Client: The target is the N-terminal domain of a gammaproteobacterial glutathione S-transferase: MATSPQNPAVVTRDDQEQEQVDRETDNLALYYYDTCPFCIRVLRTIERLRLKIELRDIRRVPAYREQLLQGGGSSTVPCLLIQKDDGSLDWLYESDAIMGYLEDRFA

The starting design is a 94-residue minibinder: SARSRELDELARELLGVANQLLARPGVSEDNRVVLEALRRVLTSMREGLRAGTLSRDEKAEIVSDLKGWVIFLRNEFEITEAQERVFRKIMAVQ

The two are predicted to dock like this:
């Protein structure tokens, strides 16, 4: 895809690198809804970084809203759920923080 | 209903703001995508409000969405006084 002057380039990877990245995102899920502007920004970053992250729409599936509230402490979106190696969960709120995390890990 | 007409007018005004922001020179692709999404959301809201088919809960969701978009636009764009007047009307909705 052609990049605009004001957008970072879509990430390019060979097939092996992309396959590894796709395995490394298994521990991530994004709580969102599709008309949320802050969620749209995160989704654009996910697309640019060519990530496959599980998407959990809290308006279409009420159970996802319950999970978010009980686990993270707030029903605010976007929220990135990160399952760590020790099995513990991080609930990362705020679109700027989520985008920074994804950039740091996968860019 | 009076509530539906109120919300439809606010959605119309916010759609005007979205169009003004899209018309600015140098809009980034990310901002263009989000502003076009706003236009689609507002158009869909207006269709439902005009049809008279929305429940009380759906109207409350519209209020929440309008306020969320105002907060987003204030954070992401330089806002004129005329546009800020629209935002203040939206944020005042109970």
């Amino acid at each position: 895809m052609a990049t605009s002057p004001q957008n970072p380039a879509v990430v390019t990877r060979d097939d092996q690198e992309q396959e590894q990245v796709d395995r490394e995102t298994d521990n991530l899920a994004l709580y969102y809804y599709d008309t949320c502007p802050f969620c749209i920004r995160v989704l654009r970053t996910i697309e640019r970084l060519r990530l496959k992250i599980e998407l959990r729409d809290i308006r279409r599936v009420p159970a996802y809203r319950e999970q978010l509230l009980q686990g993270g402490g707030s029903s605010t979106v976007p929220c990135l759920l990160i399952q760590k190696d020790d099995g513990s969960l991080d609930w990362l709120y705020e679109s700027d923080a989520i985008m920074g995390y994804l950039e740091d890990r996968f860019a | 209903s009076a509530r539906s007409r109120e919300l439809d007018e606010l959605a119309r005004e916010l759609l005007g703001v979205a169009n003004q922001l899209l018309a600015r020179p140098g809009v980034s692709e990310d901002n263009r995508v989000v502003l076009e999404a706003l236009r689609r959301v507002l158009t869909s809201m207006r269709e439902g409000l005009r049809a008279g088919t929305l429940s009380r809960d759906e109207k409350a969701e519209i209020v929440s969405d309008l306020k969320g978009w105002v907060i987003f636009l204030r954070n992401e764009f330089e806002i004129t006084e005329a546009q800020e007047r629209v935002f203040r009307k939206i944020m005042a909705v109970q």

Where do they meet?

Consultant: The binder's helix 3 lays Trp69 against target Pro37 and Ile40, and Phe72 against target Pro37, Phe38 and Arg41. Its Asp65 and Glu76 form salt bridges with target Arg59 and Arg41, respectively, while Asp30 and Val33 on helix 2 meet target Arg44. Every structure and binding effect here is computed, with none measured in a laboratory.

Client: As a first step, do Asp30Tyr, Asp65Pro and Phe72Val disrupt the binder's association with the target?

Consultant: Yes, predicted association is badly disrupted. The salt bridges to target Arg44 and Arg59 disappear, valine misses target Phe38, and the binder sits differently. Proline may also distort helix 3, though the three effects can't be separated.

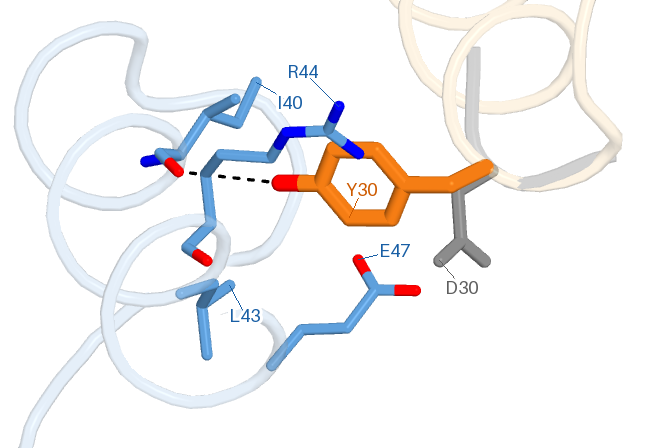
Asp30Tyr near target Arg44 and Glu47, with the old binder overlaid on the new pose; the old side chain is gray, the new one orange and target residues blue. In every panel, a dashed line is a polar contact in that particular model; some don't hold up in repeat predictions, and the text doesn't count them.

Client: What's the effect of Asp65Asn with Trp69His?

Consultant: Negative, by prediction. Asn65 hydrogen-bonds to target Arg59 but gives up the charge pairing. His69 still touches target Pro37, yet lacks tryptophan's contact with Ile40 and its hydrogen bond to the Thr35 backbone. The smaller ring probably can't span that patch.

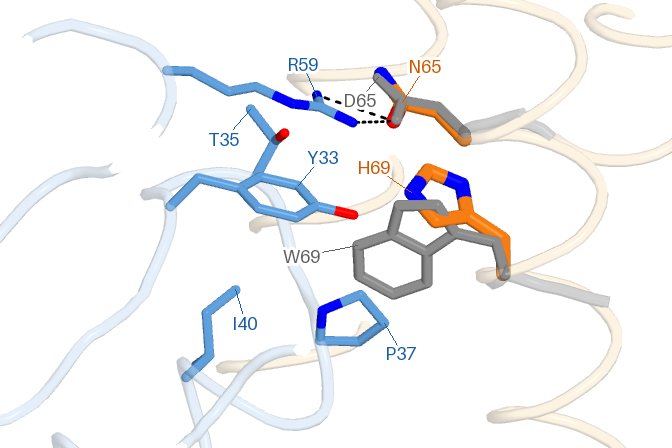
Trp69His and Asp65Asn beside target Thr35, Pro37, Ile40 and Arg59.

Client: True or false: Asp30Phe, Val33Asp and Phe72Gln make it a weaker binder.

Consultant: True, it's predicted to be far weaker, with no reliable placement on the target. I can only reason from what's removed: a charge partner and a packing partner for target Arg44, and a nonpolar ring over target Pro37 and Phe38.

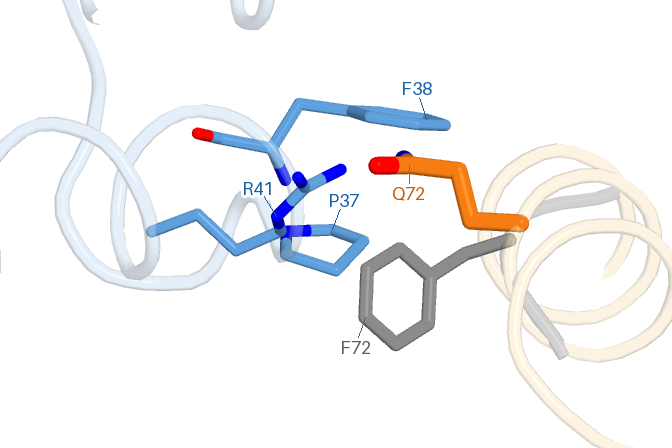
Phe72Gln, overlaid on the earlier design's pose, by target Pro37, Phe38 and Arg41.

Client: If the baseline, still our starting design, acquires Val34Tyr, Asp65Trp and Gly68Leu, which way would binding move?

Consultant: Upward, the prediction says, and this becomes the baseline. On helix 2, Val34 only grazes target Ile40, whereas tyrosine rests against Ile40 and Arg41. On helix 3, Leu68 covers target Pro37 and Phe38, a hydrophobic surface to which glycine offers no side chain. Trp65 trades the salt bridge with target Arg59 for hydrogen bonding to Thr35, and binder Glu61 also leaves that arginine. This step alone can't apportion the credit.

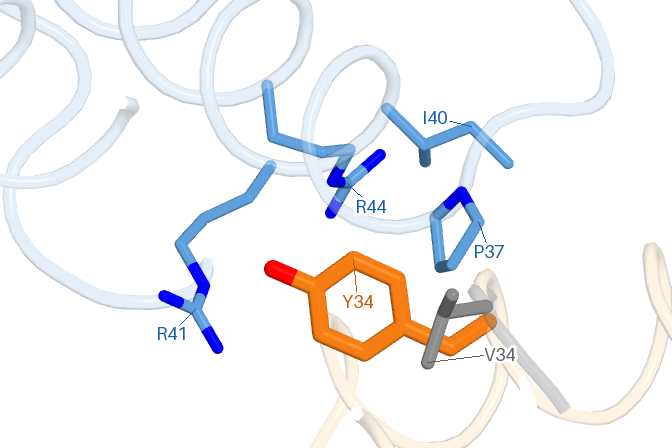
Val34Tyr beside target Ile40 and Arg41.

Client: Do Val33Trp, Phe72Leu and Glu76Trp disrupt association?

Consultant: Yes, severely, in the model, and no trustworthy pose emerges. Tryptophan can't replace Glu76's salt bridge to target Arg41, and it may be too bulky where Val33 meets target Arg44. Leucine's share is unknown.

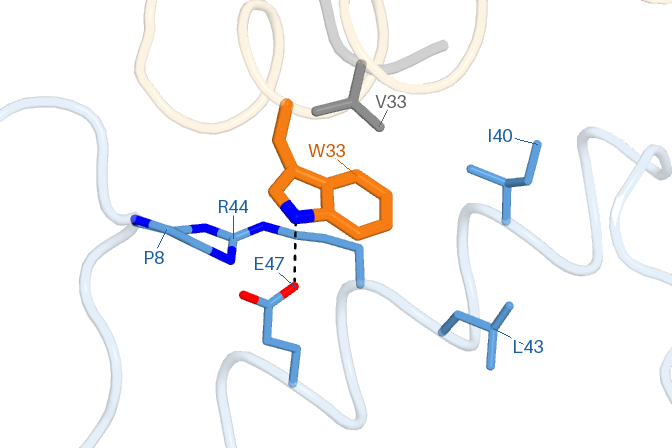
Val33Trp near target Ile40, Leu43 and Arg44.

Client: What's the effect of Ser28His, Glu29Ala and Phe72Ile?

Consultant: Negative, and the predicted loss is large, leaving the pose uncertain. The binder's loop residue Ser28 only brushes target Asn7, but Glu29 pairs with target Arg44 in the baseline. Alanine removes that charge, and beta-branched isoleucine may fit poorly where Phe72 lies.

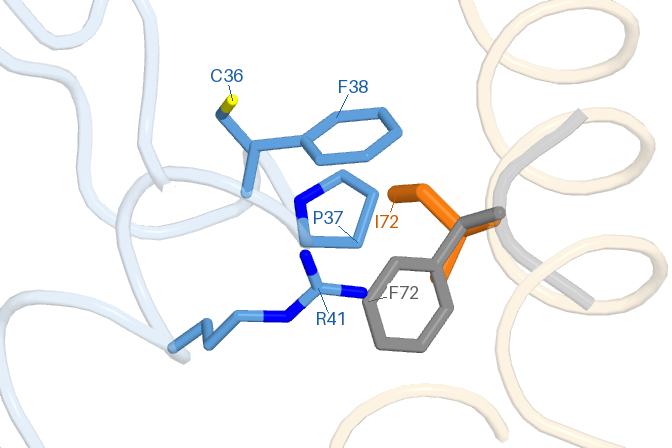
Phe72Ile, overlaid on the earlier design's pose, with target Pro37, Phe38 and Arg41.

Client: True or false: Val33Ala with Phe72Ser weakens binding.

Consultant: True, computed binding is much weaker, with no dependable complex to inspect. Both substitutions shrink nonpolar side chains, so I infer lost packing against target Arg44 and the Pro37 and Phe38 patch.

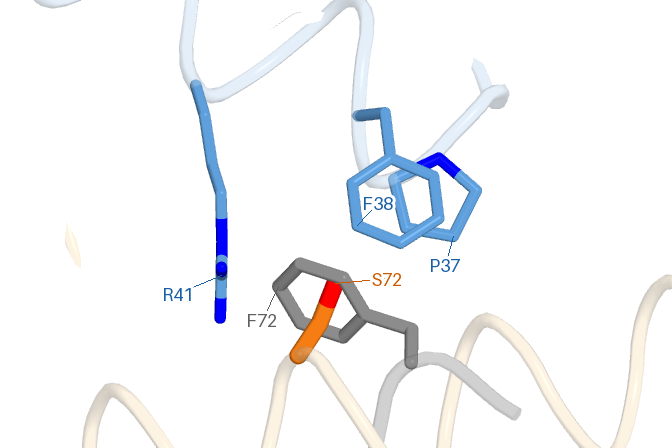
Phe72Ser with target Pro37, Phe38 and Arg41.

Client: Suppose the baseline acquires Trp69Phe, Phe72Asn and Ala82Arg. Where does binding go?

Consultant: Sharply downward, as modelled, and the binder's position is unresolved. Phenylalanine lacks the ring NH that Trp69 can donate to the target's Thr35 backbone, and Asn72 would bring a polar amide to a hydrophobic patch. Ala82, on binder helix 4, has no stable target contact to lose.

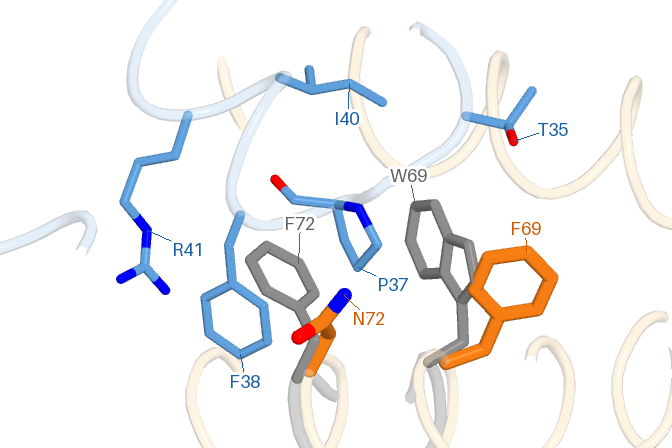
Phe72Asn and Trp69Phe, overlaid on the earlier design's pose, near target Thr35, Pro37 and Phe38.

Client: Do Tyr34Asp and Trp69Leu disrupt association?

Consultant: Yes, predicted association falls steeply, without a credible pose. Leucine can't hydrogen-bond to target Thr35 as Trp69 does, and aspartate probably makes a poor neighbor for target Ile40, where Tyr34 rests.

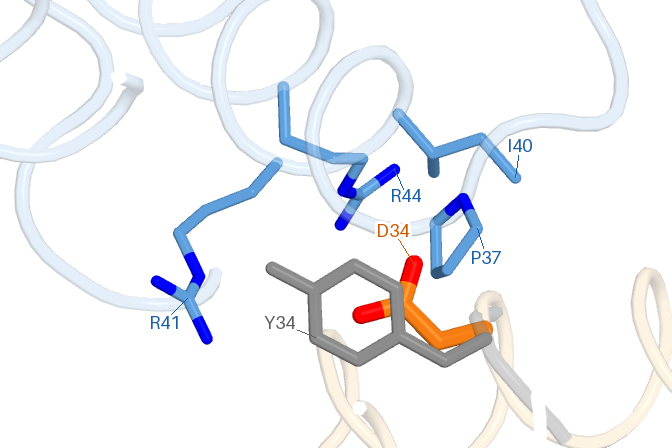
Tyr34Asp, overlaid on the earlier design's pose, by target Ile40 and Arg41.

Client: What's the effect of Arg24Glu, Trp65Asp and Phe72Leu?

Consultant: Neutral, by prediction, so the baseline stays. Leu72 reaches the same target residues as phenylalanine, suggesting that an aromatic ring isn't essential. Asp65 regains target Arg59 and hydrogen-bonds to Tyr33 and Thr35. Binder Glu61 and Ile71 pick up target Arg59 and Phe38, respectively, while binder Glu29 loses its salt bridge. Loop position 24 makes no lasting contact either way.

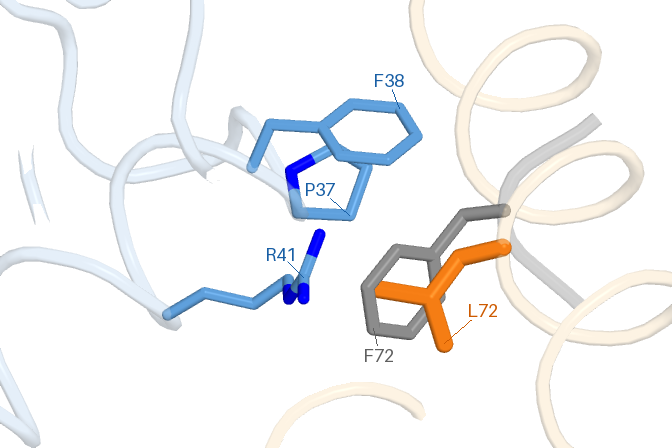
Phe72Leu against target Pro37, Phe38 and Arg41.

Client: True or false: Tyr34Val with Trp65Asp makes a weaker binder.

Consultant: False; predicted binding barely shifts, and the baseline is kept. Val34 lies against target Pro37 and Ile40, Asp65 pairs with target Arg59, and binder Asn31 and the Asp30 backbone hydrogen-bond to target Arg41. This variant is simply the starting design plus Gly68Leu, which points to leucine as the main source of the earlier gain.

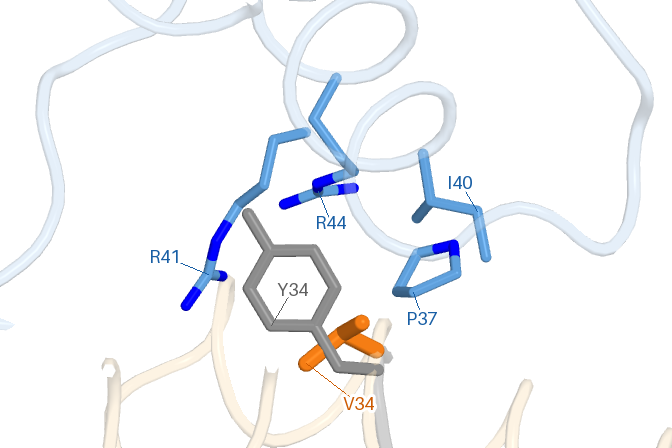
Tyr34Val beside target Pro37, Ile40 and Arg41.

Client: If the baseline takes Glu29His and Asp30Tyr, which direction would binding move?

Consultant: Far downward, the model suggests. Both helix 2 carboxylates form salt bridges with target Arg44. Afterward, His29 merely skims target Asn7, and Tyr30 leans on target Pro8 and Arg44. Packing apparently can't substitute for negative charge beside that arginine.

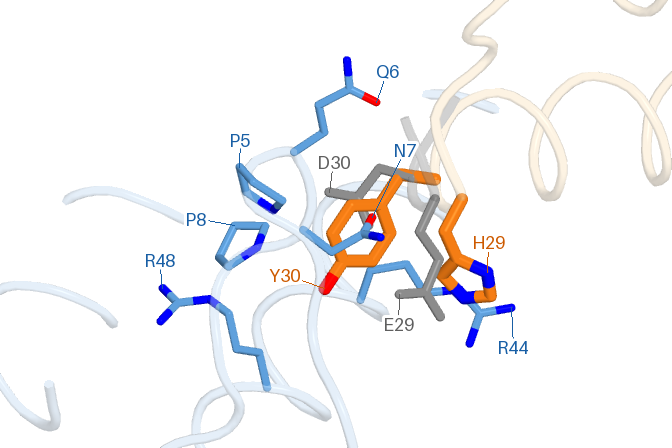
Asp30Tyr and Glu29His near target Asn7, Pro8 and Arg44.

Client: Do Glu29Ser, Tyr34Val and Trp65Asp disrupt association?

Consultant: No, predicted association is essentially unaffected, and the baseline stands. Val34 and Asp65 make the same contacts as they do without Glu29Ser, so the lesson is at binder position 29. Serine hydrogen-bonds to target Arg44, and glutamate's charge seems dispensable while binder Asp30 remains.

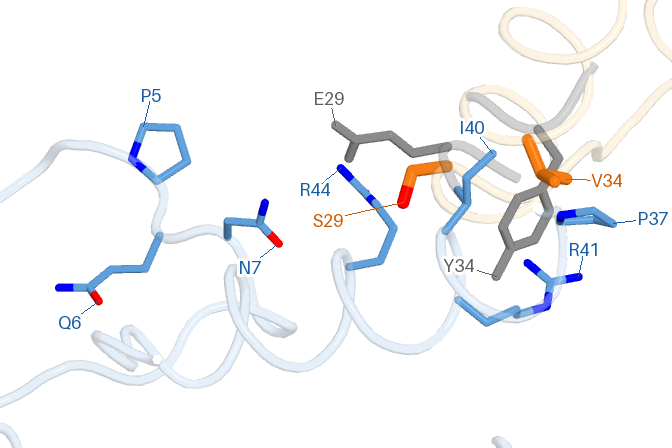
Tyr34Val and Glu29Ser with target Asn7, Ile40, Arg41 and Arg44.

Client: A verdict on Asp30Trp, Phe72Trp and Glu76Asp?

Consultant: Negative, heavily so in the prediction, which settles on no clear arrangement. Asp30's salt bridge to target Arg44 becomes impossible, Trp72 may crowd target Pro37 and Phe38, and the shorter Asp76 may not reach target Arg41. Any of these could contribute.

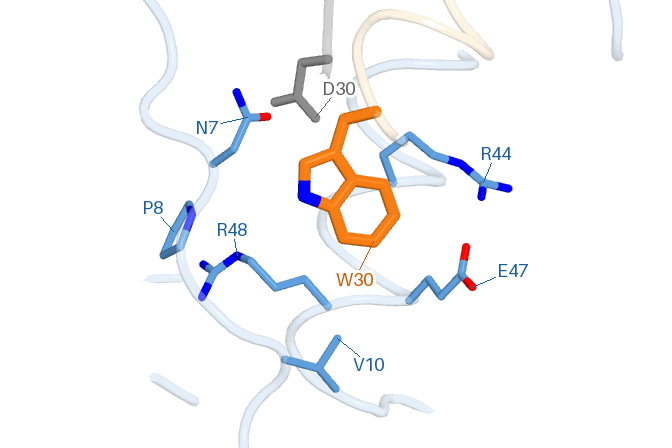
Asp30Trp near target Pro8, Arg44 and Arg48.

Client: True or false: Tyr34Val, Met45Gln and Leu68Gly weaken binding.

Consultant: True, it's expected to be far weaker. Glycine gives up the packing on target Pro37 and Phe38, the binder shifts, and Trp65 loses its bond to the target's Thr35 backbone, though binder Glu61 gains a salt bridge to target Arg59. Val34 is tolerated in other steps and position 45 has no consistent target contact, so losing Leu68 is the likeliest cause. An effect of Gln45 on the fold remains possible.

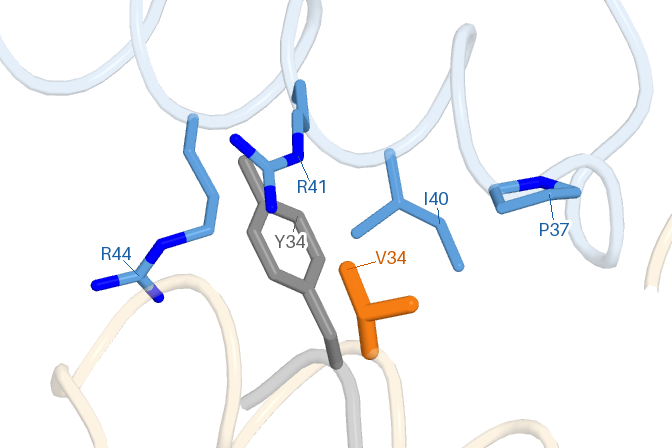
Tyr34Val with target Pro37, Ile40, Arg41 and Arg44.

Client: If the baseline acquires Ala37Val and Ala82Glu, which way would binding move?

Consultant: Upward, by prediction, and both substitutions join the baseline. On binder helix 2, Ala37 hardly reaches target Ile40, while valine's extra methyl groups settle against it. Position 82 makes no persistent target contact before or after, so valine is the more plausible contributor, though it's never tested alone.

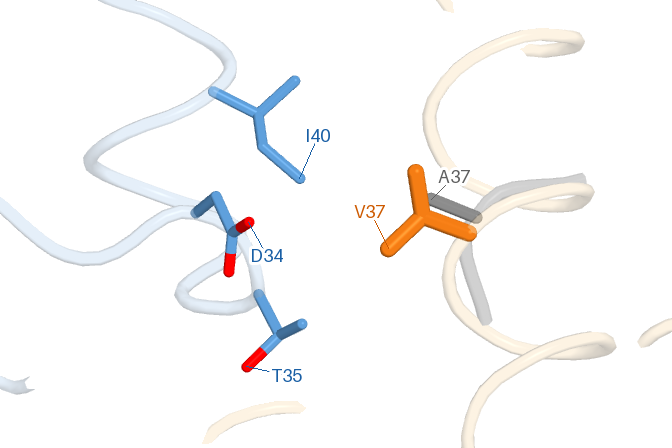
Ala37Val beside target Asp34, Thr35 and Ile40.

Client: Do Glu36Gln and Trp69His disrupt association?

Consultant: Yes, modelled association is greatly disrupted, and the binder can't be placed reliably. Its Glu36 has no regular target partner, so suspicion falls on losing Trp69, which bonds to the target's Thr35 backbone and rests on Pro37.

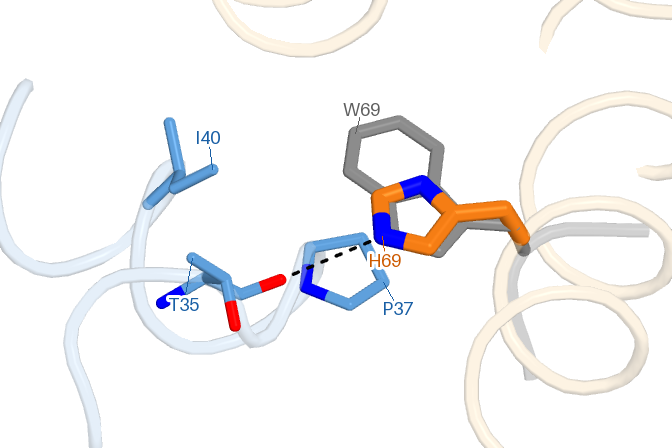
Trp69His near target Thr35, Pro37 and Ile40.

Client: Which design comes out best overall?

Consultant: The one carrying Val34Tyr, Ala37Val, Asp65Trp, Gly68Leu and Ala82Glu. It's predicted to bind far better than the start, with a confidently modelled interface: SARSRELDELARELLGVANQLLARPGVSEDNRVYLEVLRRVLTSMREGLRAGTLSRDEKAEIVSWLKLWVIFLRNEFEITEEQERVFRKIMAVQ

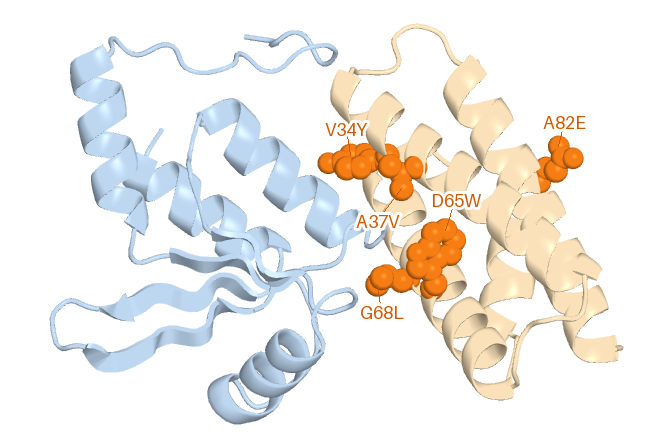
The whole final complex, with the target pale blue, the binder pale orange and side chains that differ from the start as orange spheres.

Client: So what does this target want from a binder?

Consultant: The predictions favor a hydrophobic center flanked by acidic residues. On binder helix 3, Leu68 and Phe72 cover target Pro37 and Phe38, and Trp69 combines packing with a hydrogen bond to the target's Thr35 backbone. Leucine can serve at 72 in one combination. On helix 2, they favor Val37 against target Ile40 and Val33 against target Arg44. At the edges, binder Asp30 pairs with target Arg44, and binder Glu76 with target Arg41.

Other binder positions allow choice: glutamate or serine at 29, and Tyr34 with Trp65 or Val34 with Asp65. The predictions disfavor glycine at 68, replacing Trp69, small or polar residues at 72, aromatics in place of Asp30, and proline within helix 3. Those warnings come from combined substitutions, so trust most the patterns that recur across steps.